Designing a minibinder for a Hydrogenobacter thermophilus nucleoid-associated protein

Target sequence: MNIAELIKSLKGFEGLLESLKDELRQRREMIQKDDLTIVFNGLGEVLEIKCSQDVKFGDIRNTLMELLNQAQDISRDMMMQAIKKRFGGILGF

Starting minibinder: SREERYRERLREAIKSLREQAKSADDEHLKRIMKAIAVAATEVLEEDGGASVVDIRLVLYIVLDVVKKAAER

Predicted starting complex, target first:
């Protein structure tokens, strides 16, 4: 069954959505600033927060917030790319 | 909340998709766009609430379709 036939039913659309989620969940991305590292996946789920030395939370709060927001932006880009890959032929493009 | 903002964005994106479908010049394209709008609406209105991840993905799907339809 081609993609156009799948999306004509709710069940087919939900299956494509689950396939997208499975692909994005398997992706791993890492971003770092100062002593902080964030590991996350394509769904924007944060998997690990690492710090390379003992630090007080008050000293890293702003960097952590910045990295968490950046992770969401990168997740959005990964979502859009995965969508383009799967849906690129649906509208005859 | 962040979830509420994504839900509102999805509602607006579905509205845009339905409007683009009205102006589509190809009946197959029009049917596909309407089918996506129906499916996206049902995800948005799912009992128990769709997850924010689901809402984000469906939003980006709908936005991509709206953009591509407008570029034709």
């Amino acid at each position: 069954m081609n993609i156009a036939e799948l999306i004509k039913s709710l069940k087919g659309f939900e299956g494509l959505l689950e396939s997208l989620k499975d692909e994005l969940r398997q992706r791993r991305e890492m971003i770092q600033k100062d002593d902080l590292t964030i590991v996350f996946n394509g769904l924007g789920e944060v998997l690990e927060i690492k710090c390379s030395q003992d630090v007080k939370f008050g000293d890293i709060r702003n960097t952590l917030m910045e990295l968490l927001n950046q992770a969401q932006d990168i997740s959005r880009d990964m979502m859009m790319q995965a969508i383009k890959k799967r849906f690129g032929g649906i509208l005859g493009f | 909340s962040r979830e509420e903002r994504y839900r509102e964005r999805l509602r607006e994106a579905i509205k845009s998709l339905r409007e683009q479908a009205k102006s589509a010049d190809d009946e197959h394209l029009k049917r596909i766009m309407k089918a996506i709008a129906v499916a996206a609406t049902e995800v948005l209105e799912e009992d128990g609430g769709a997850s924010v991840v689901d809402i984000r993905l469906v939003l980006y799907i709908v936005l991509d379709v709206v953009k591509k339809a407008a570029e034709r």

Every structure and outcome here comes from comparing computed models of the complex, and none is measured.

What happens with methionine in place of the binder's Arg56 and serine in place of its Arg72? Arg56 hydrogen-bonds to the target's Gln72 and rests against Met79, while Arg72 bonds to the backbone of the target's Leu91 and meets Phe93. Predicted binding is greatly reduced, and the starting design remains the baseline. No reliable bound arrangement emerges. Losing two long hydrogen-bond donors may be the cause, but this step cannot apportion the blame.

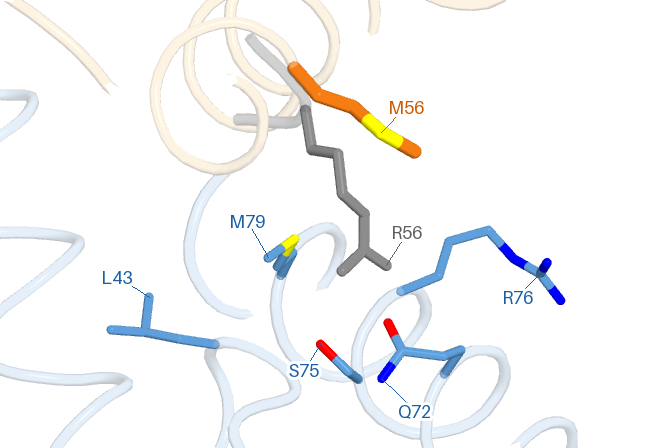
Methionine in place of Arg56, overlaid on the earlier pose near target Gln72 and Met79, with the old side chain gray, the new one orange and target residues blue. In every panel, a dashed line is a polar contact in that particular model; the discussion ignores those that don't recur across predictions.

How does the binder fare with phenylalanine in place of both Leu57 and Ile61? On the third helix, Leu57 lies against the target's Leu17, Lys21 and Met79, and Ile61 against Ile83 and Phe87. The pair is strongly disfavored by the calculation and dropped. The model cannot place this variant with confidence. Although the surface is hydrophobic, it may lack room for one or both rigid rings.

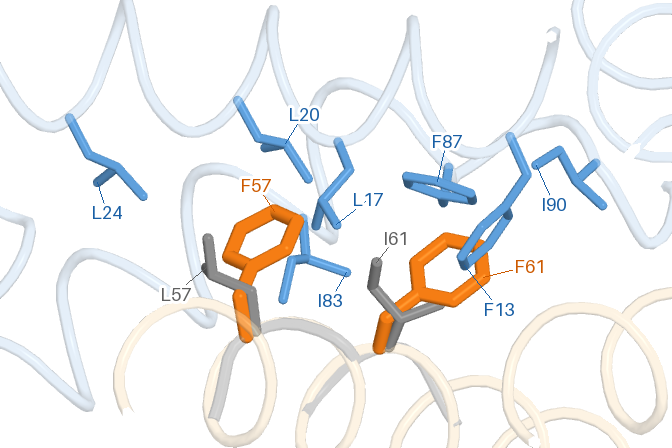
Phenylalanines in place of Leu57 and Ile61, overlaid on the earlier pose near target Leu17, Ile83 and Phe87.

Does charge matter when lysine goes in place of Glu42? This residue on the binder's second helix touches the target's Leu10. Predicted binding is essentially unchanged, so the baseline stands. Lysine touches the same leucine, suggesting that the contact uses the hydrocarbon stem common to both side chains.

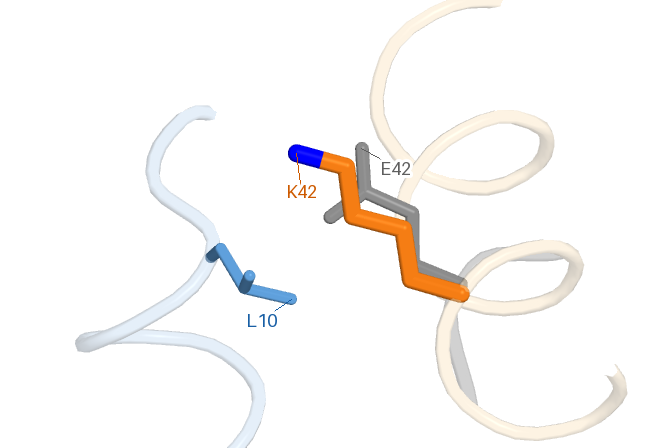
Lysine in place of Glu42, beside target Leu10.

What about glutamate in place of Tyr60, with arginine in place of Ala69? The binder's Tyr60 spreads across the target's Arg76, Met79 and Met80, whereas Ala69 just grazes Phe93. Predicted binding is sharply reduced, and neither edit is kept. The variant's position on the target is uncertain. Putting a charge where a ring covered two methionines is a plausible cause, though the arginine could contribute.

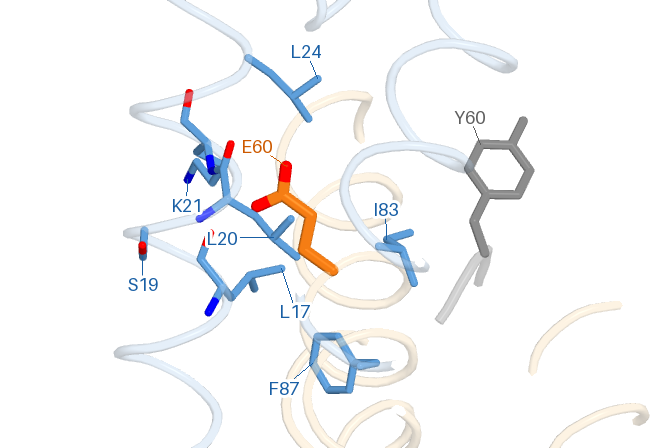
Glutamate in place of Tyr60, overlaid on the earlier pose, with target Leu17, Leu20, Lys21, Ile83 and Phe87.

What is the effect of valine in place of Lys68? Late in the binder's third helix, the lysine leans on the target's Phe93. The calculation shows no real preference, and lysine stays. Valine meets the target's Leu91 instead, so one nonpolar contact apparently substitutes for another.

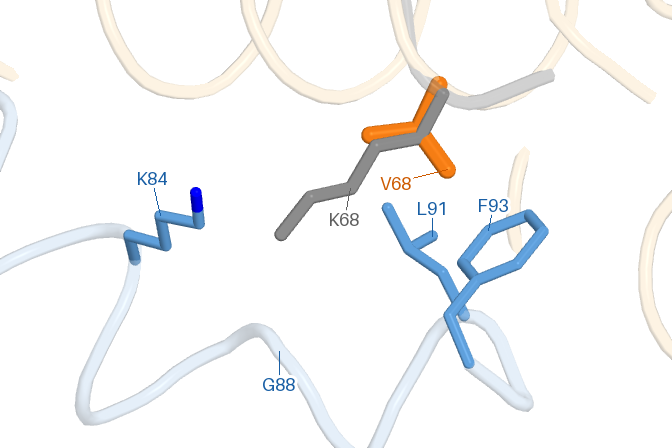
Valine in place of Lys68, near target Leu91 and Phe93.

What comes of lysine in place of Ile32, together with tyrosine in place of Asp64? The binder's Ile32 sits against the target's Leu91, and Asp64 only skims Ile83 and Lys84. Predicted binding is improved, and this variant becomes the baseline. Lys32 retains the Leu91 contact and adds a hydrogen bond to the backbone of the target's Ile90. Tyr64 covers the target's Met80, Ile83, Lys84, Phe87 and Gly88, a largely nonpolar patch that probably suits a ring better than a small acid. Contacts also shift along the binder's second helix, where Arg31 now meets the target's Met1 and Val38 its Leu10. Neither edit can be credited alone.

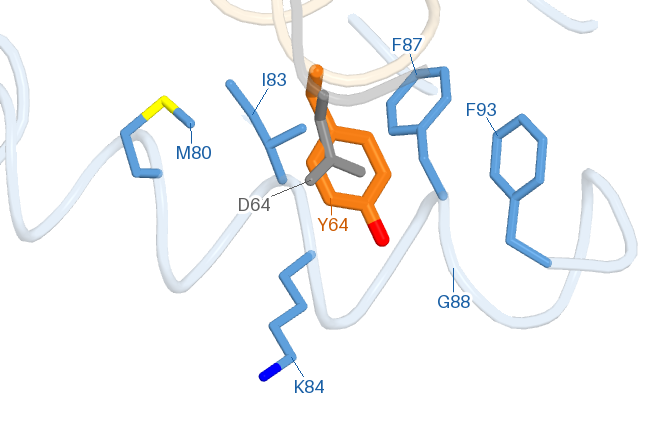
Tyrosine in place of Asp64, among target Met80, Ile83, Lys84, Phe87, Gly88 and Phe93.

Does lysine in place of Arg31 make a difference? The binder's arginine lies against the target's Met1. Predicted binding is about the same, and the edit is set aside. Lysine finds no lasting partner, and the binder's Val38 loses touch with the target's Leu10, so both contacts seem to contribute little.

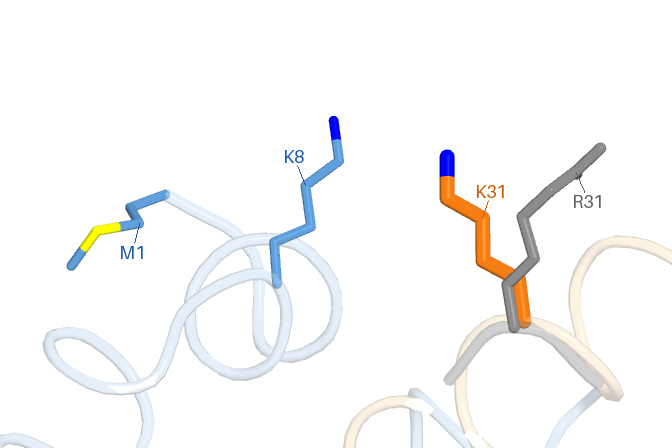
Lysine in place of Arg31, near target Met1 and Lys8.

What follows from glycine in place of Ala69? The alanine, on the binder's third helix, brushes the target's Phe93. Predicted binding is effectively unchanged, and the baseline holds. Glycine makes equally faint contact, so the methyl group probably adds little to the interface.

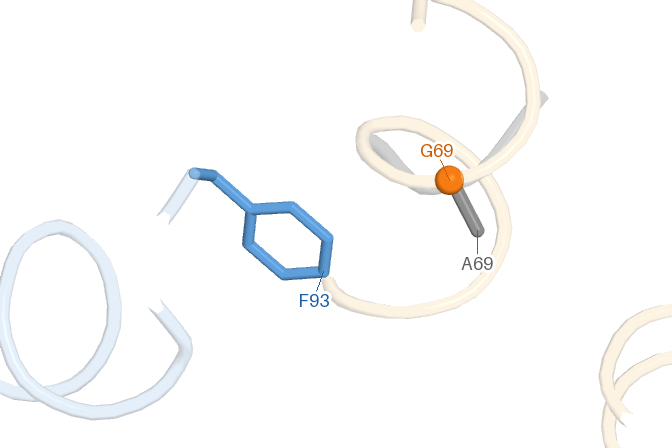
Glycine in place of Ala69, near target Phe93.

How does the calculation treat tryptophan in place of the binder's Tyr60 and glutamine in place of its Arg72? Tyr60 covers the target's Arg76, Met79 and Met80, and Arg72 now bonds to the backbone of Gly92 while touching Phe93. The pair is disfavored and discarded. Tryptophan no longer engages Met79, and glutamine keeps Phe93 without the bond. The binder's Arg56 also loses its Met79 contact and its bonds to the target's Ser75 and Gln72 backbone. The larger ring may disturb that neighbor, though the two edits are not separated here.

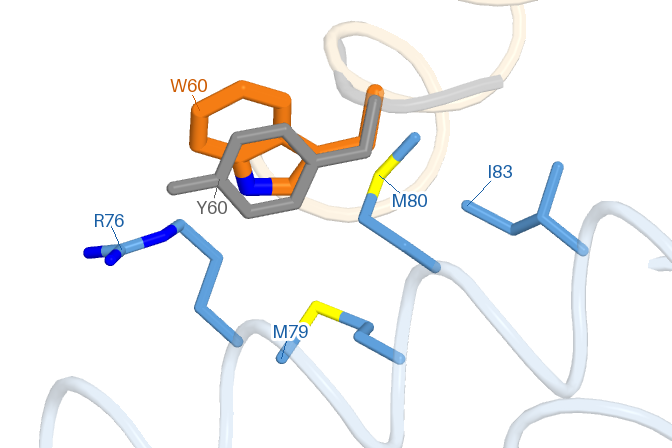
Tryptophan in place of Tyr60, beside target Arg76, Met79, Met80 and Ile83.

What does isoleucine in place of Ala35 do? From the binder's second helix, alanine makes only glancing contact with the target's Leu6, Ser9 and Leu10. The edit is favored by the calculation and joins the baseline. Isoleucine settles against the target's Met1 and Ser9, likely filling space that a methyl group leaves open. As the only edit in this step, it accounts for the gain.

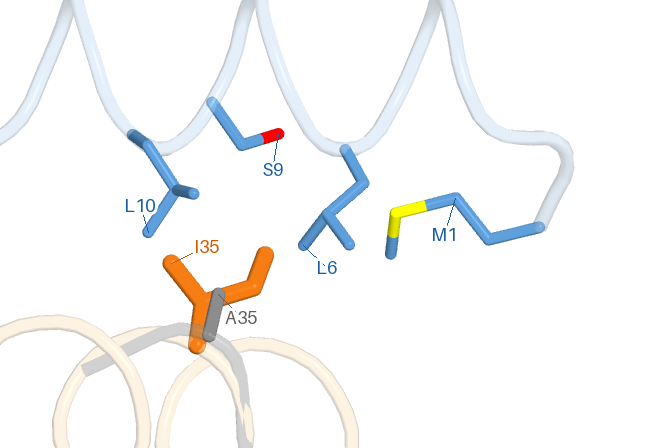
Isoleucine in place of Ala35, among target Met1, Leu6, Ser9 and Leu10.

How does lysine in place of Glu42 fare on this baseline? The binder's glutamate now scarcely reaches the target's Leu10. Once more predicted binding is unchanged, and glutamate stays. Lysine approaches the target's Glu14 only faintly, apparently too loosely for the opposite charges to help. The binder's Arg56 loses its contact with the target's Met79 at no evident cost.

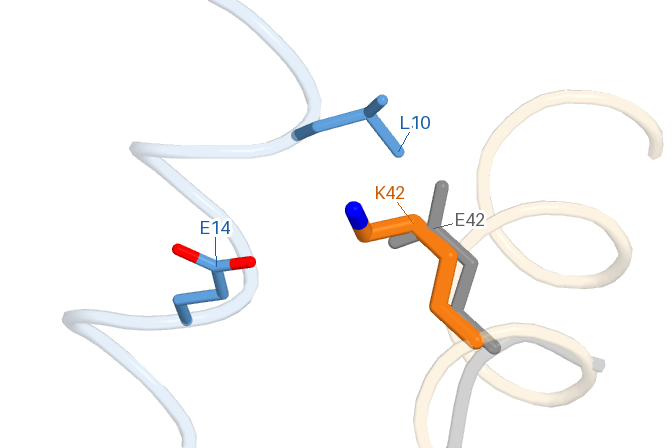
Lysine in place of Glu42, near target Leu10 and Glu14.

What happens with proline in place of Tyr64? The binder's tyrosine spans the target's Met80, Ile83, Lys84, Phe87, Gly88 and Phe93. Predicted binding is reduced, so tyrosine is retained. Proline merely grazes the target's Ile90, and the binder's Leu29, Ile36 and Leu57 each lose a contact. Removing the broad ring probably matters, but proline also lacks a backbone hydrogen-bond donor and may distort the helix.

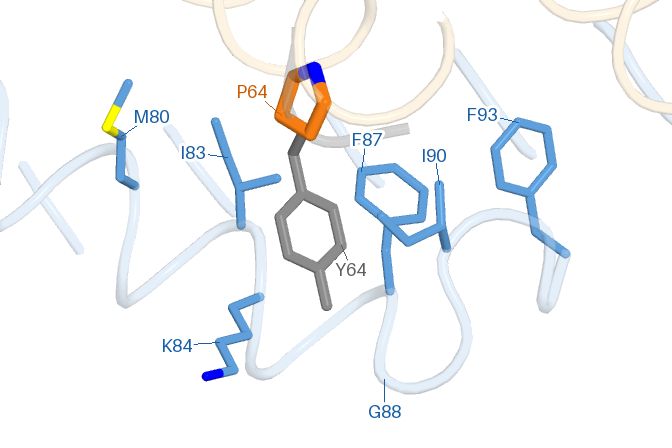
Proline in place of Tyr64, with target Met80, Ile83, Phe87, Ile90 and Phe93.

And tyrosine in place of Arg56? The binder's arginine bonds to the target's Gln72 and Ser75 while lying along Met79. The calculation disfavors the edit, leaving the baseline intact. Tyrosine keeps the Met79 contact but makes none of the hydrogen bonds, and several nonpolar contacts shift elsewhere. Together with the earlier methionine variant, this suggests that the site needs arginine's polar tip as well as its stem.

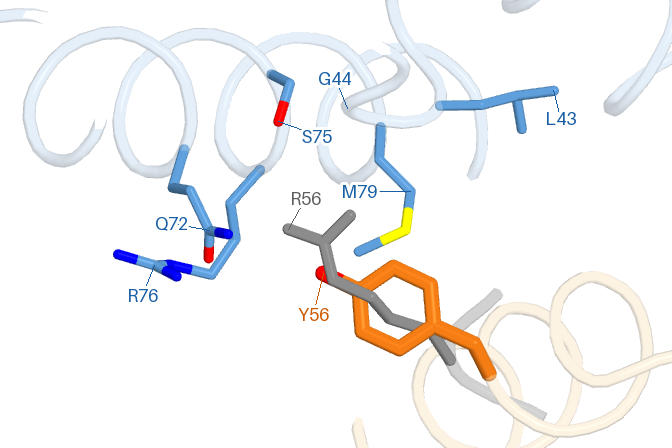
Tyrosine in place of Arg56, near target Gln72, Ser75 and Met79.

What changes with isoleucine in place of Lys34? This lysine on the binder's second helix has no consistent contact with the target. Predicted binding stays level, and the edit is not adopted. Isoleucine finds no partner either, so its hydrophobic surface presumably goes unused.

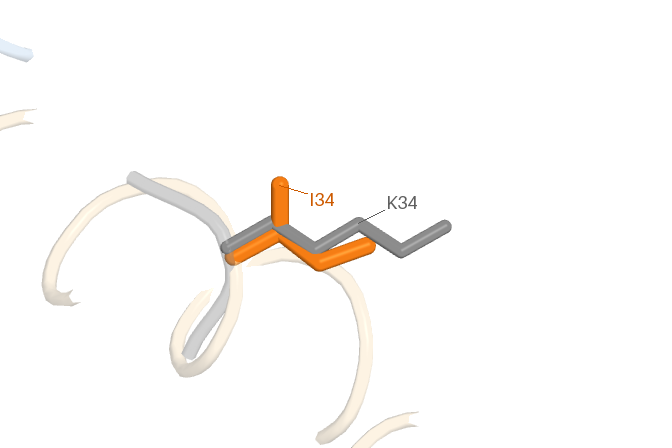
Isoleucine in place of Lys34, with no target residue close enough to draw.

How about isoleucine in place of Val53? Early in the binder's third helix, valine rests on the target's Leu43. The calculation is indifferent, so valine remains. Isoleucine keeps Leu43 and also reaches the target's Glu45, but an extra carbon beside a charged loop residue probably offers little.

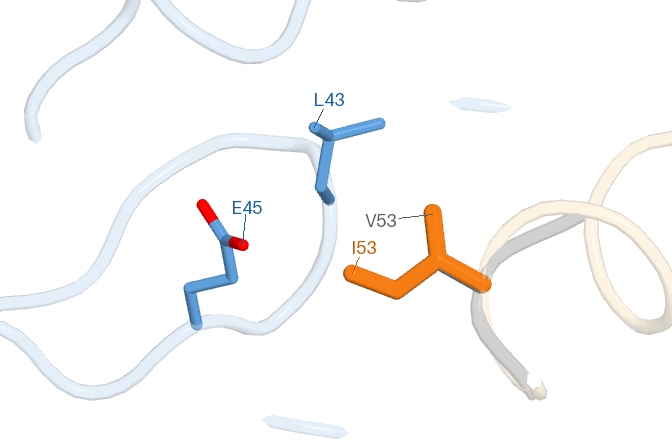
Isoleucine in place of Val53, beside target Leu43 and Glu45.

What results from lysine in place of both Asp25 and Arg31? Asp25, in a binder loop, has no regular target partner, while Arg31 touches the target's Met1. Predicted binding is much the same, and the baseline carries on. Lys25 stays clear of the target and Lys31 this time meets Met1, while the binder's Ile36 loses the target's Leu91. Both edited positions appear peripheral.

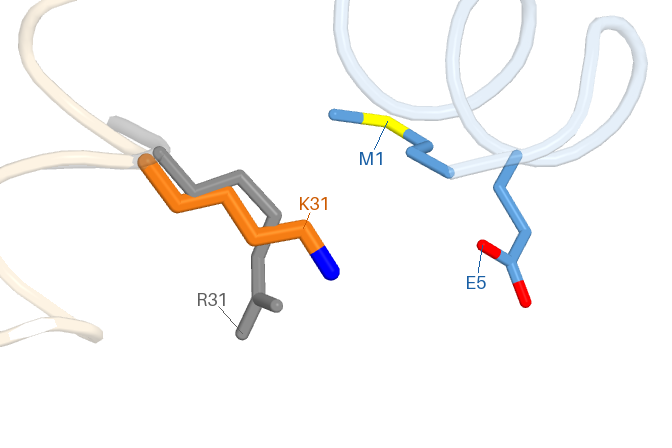
Lysine in place of Arg31, near target Met1 and Glu5.

What if the binder has alanine in place of Val38 and glutamine in place of Arg72? Val38 contacts the target's Leu10, and Arg72 bonds to the Gly92 backbone and touches Phe93. Predicted binding is roughly unchanged, and neither edit goes forward. Both contacts turn faint, the bond disappears, and the binder's Ile36 loses the target's Phe13. Arg72 thus looks dispensable, which points toward the edits at binder positions 56 and 60 as the likelier causes of the earlier paired losses.

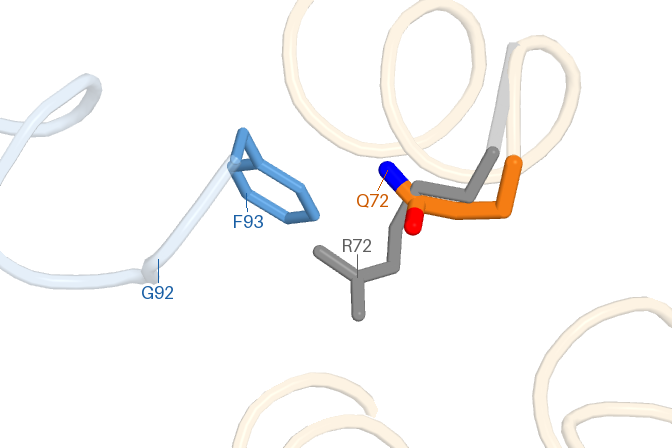
Glutamine in place of the binder's Arg72, near target Gly92 and Phe93.

Does anything shift with threonine in place of Ser16 and isoleucine in place of Val53? Ser16, on the binder's first helix, makes no sustained target contact, and Val53 touches the target's Leu43. The pair is neither favored nor disfavored, so the baseline persists. Threonine stays out of the interface, isoleucine again adds the target's Glu45, and the binder's Leu57 loses the target's Ile83. The result matches that of the isoleucine alone.

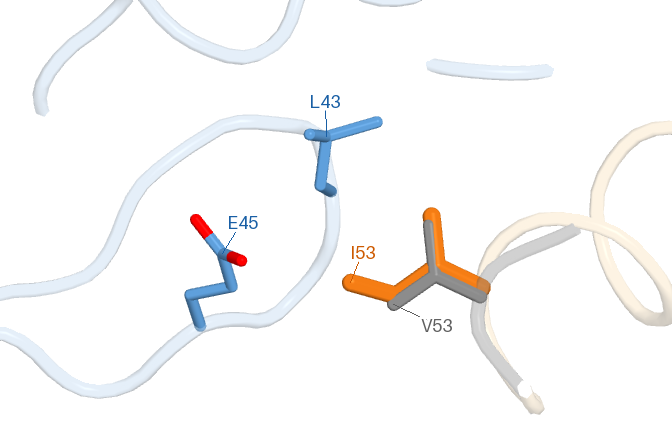
Isoleucine in place of Val53, with target Leu43 and Glu45.

What is the outcome with glutamate in place of both Arg2 and Lys68? The binder's Arg2 lightly brushes the target's Gln72, and Lys68 leans on Phe93. Predicted binding is reduced, and both edits are rejected. Glu2 has no stable contact and Glu68 still meets Phe93, so the contacts do not explain the loss. Since valine is tolerated at position 68, added negative charge at either site is a likelier cause than losing that lysine.

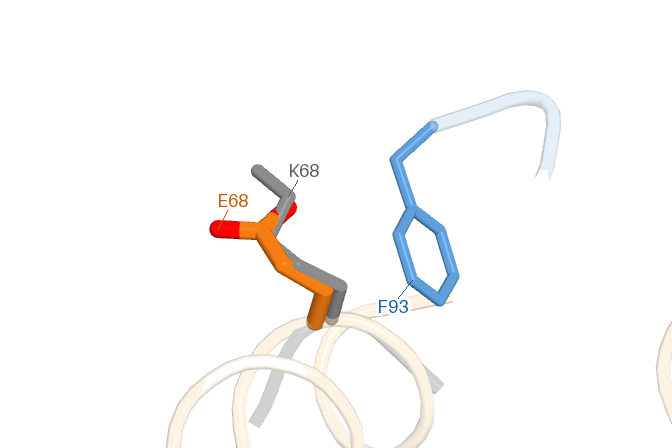
Glutamate in place of Lys68, beside target Phe93.

Which design comes out best overall? It carries lysine in place of Ile32, isoleucine in place of Ala35 and tyrosine in place of Asp64. Its predicted binding is improved over the start, and its interface is modelled with confidence.

Final sequence: SREERYRERLREAIKSLREQAKSADDEHLKRKMKIIAVAATEVLEEDGGASVVDIRLVLYIVLYVVKKAAER

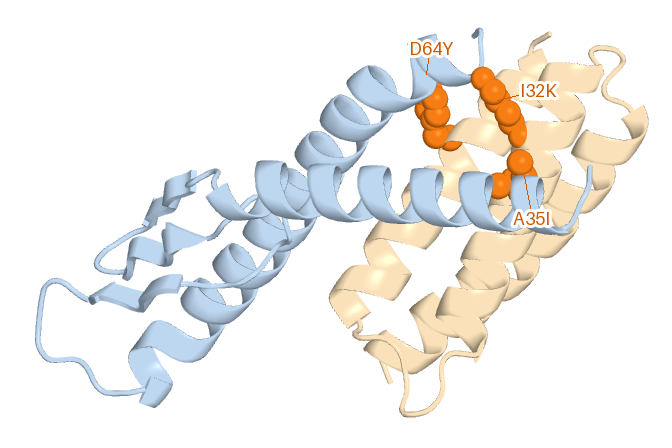
The final complex, with the target pale blue, the binder pale orange and the side chains that differ from the start as orange spheres.

What does this target want from a binder? The predictions favor a mostly hydrophobic face led by the third helix. Aliphatic Leu57 and Ile61 fit against the target's Leu17, Leu20, Ile83 and Phe87, while tyrosines at binder positions 60 and 64 cover the stretch from target Arg76 to Phe93. Polar anchors flank this core: the binder's Arg56 bonds to the target's Gln72 and Ser75, and its Asp54, never varied, forms a salt bridge with Lys21. On the second helix, the predictions favor isoleucine at 35 and, in combination with Tyr64, lysine at 32 reaching the target's Ile90 backbone.

The calculation disfavors tyrosine at binder position 56, proline at 64 and phenylalanines at 57 and 61 together. It also disfavors paired edits that replace Tyr60, put methionine at 56, or put glutamate at both 2 and 68. The edits tried at peripheral positions such as 31, 34, 42 and 53 leave predicted binding about the same.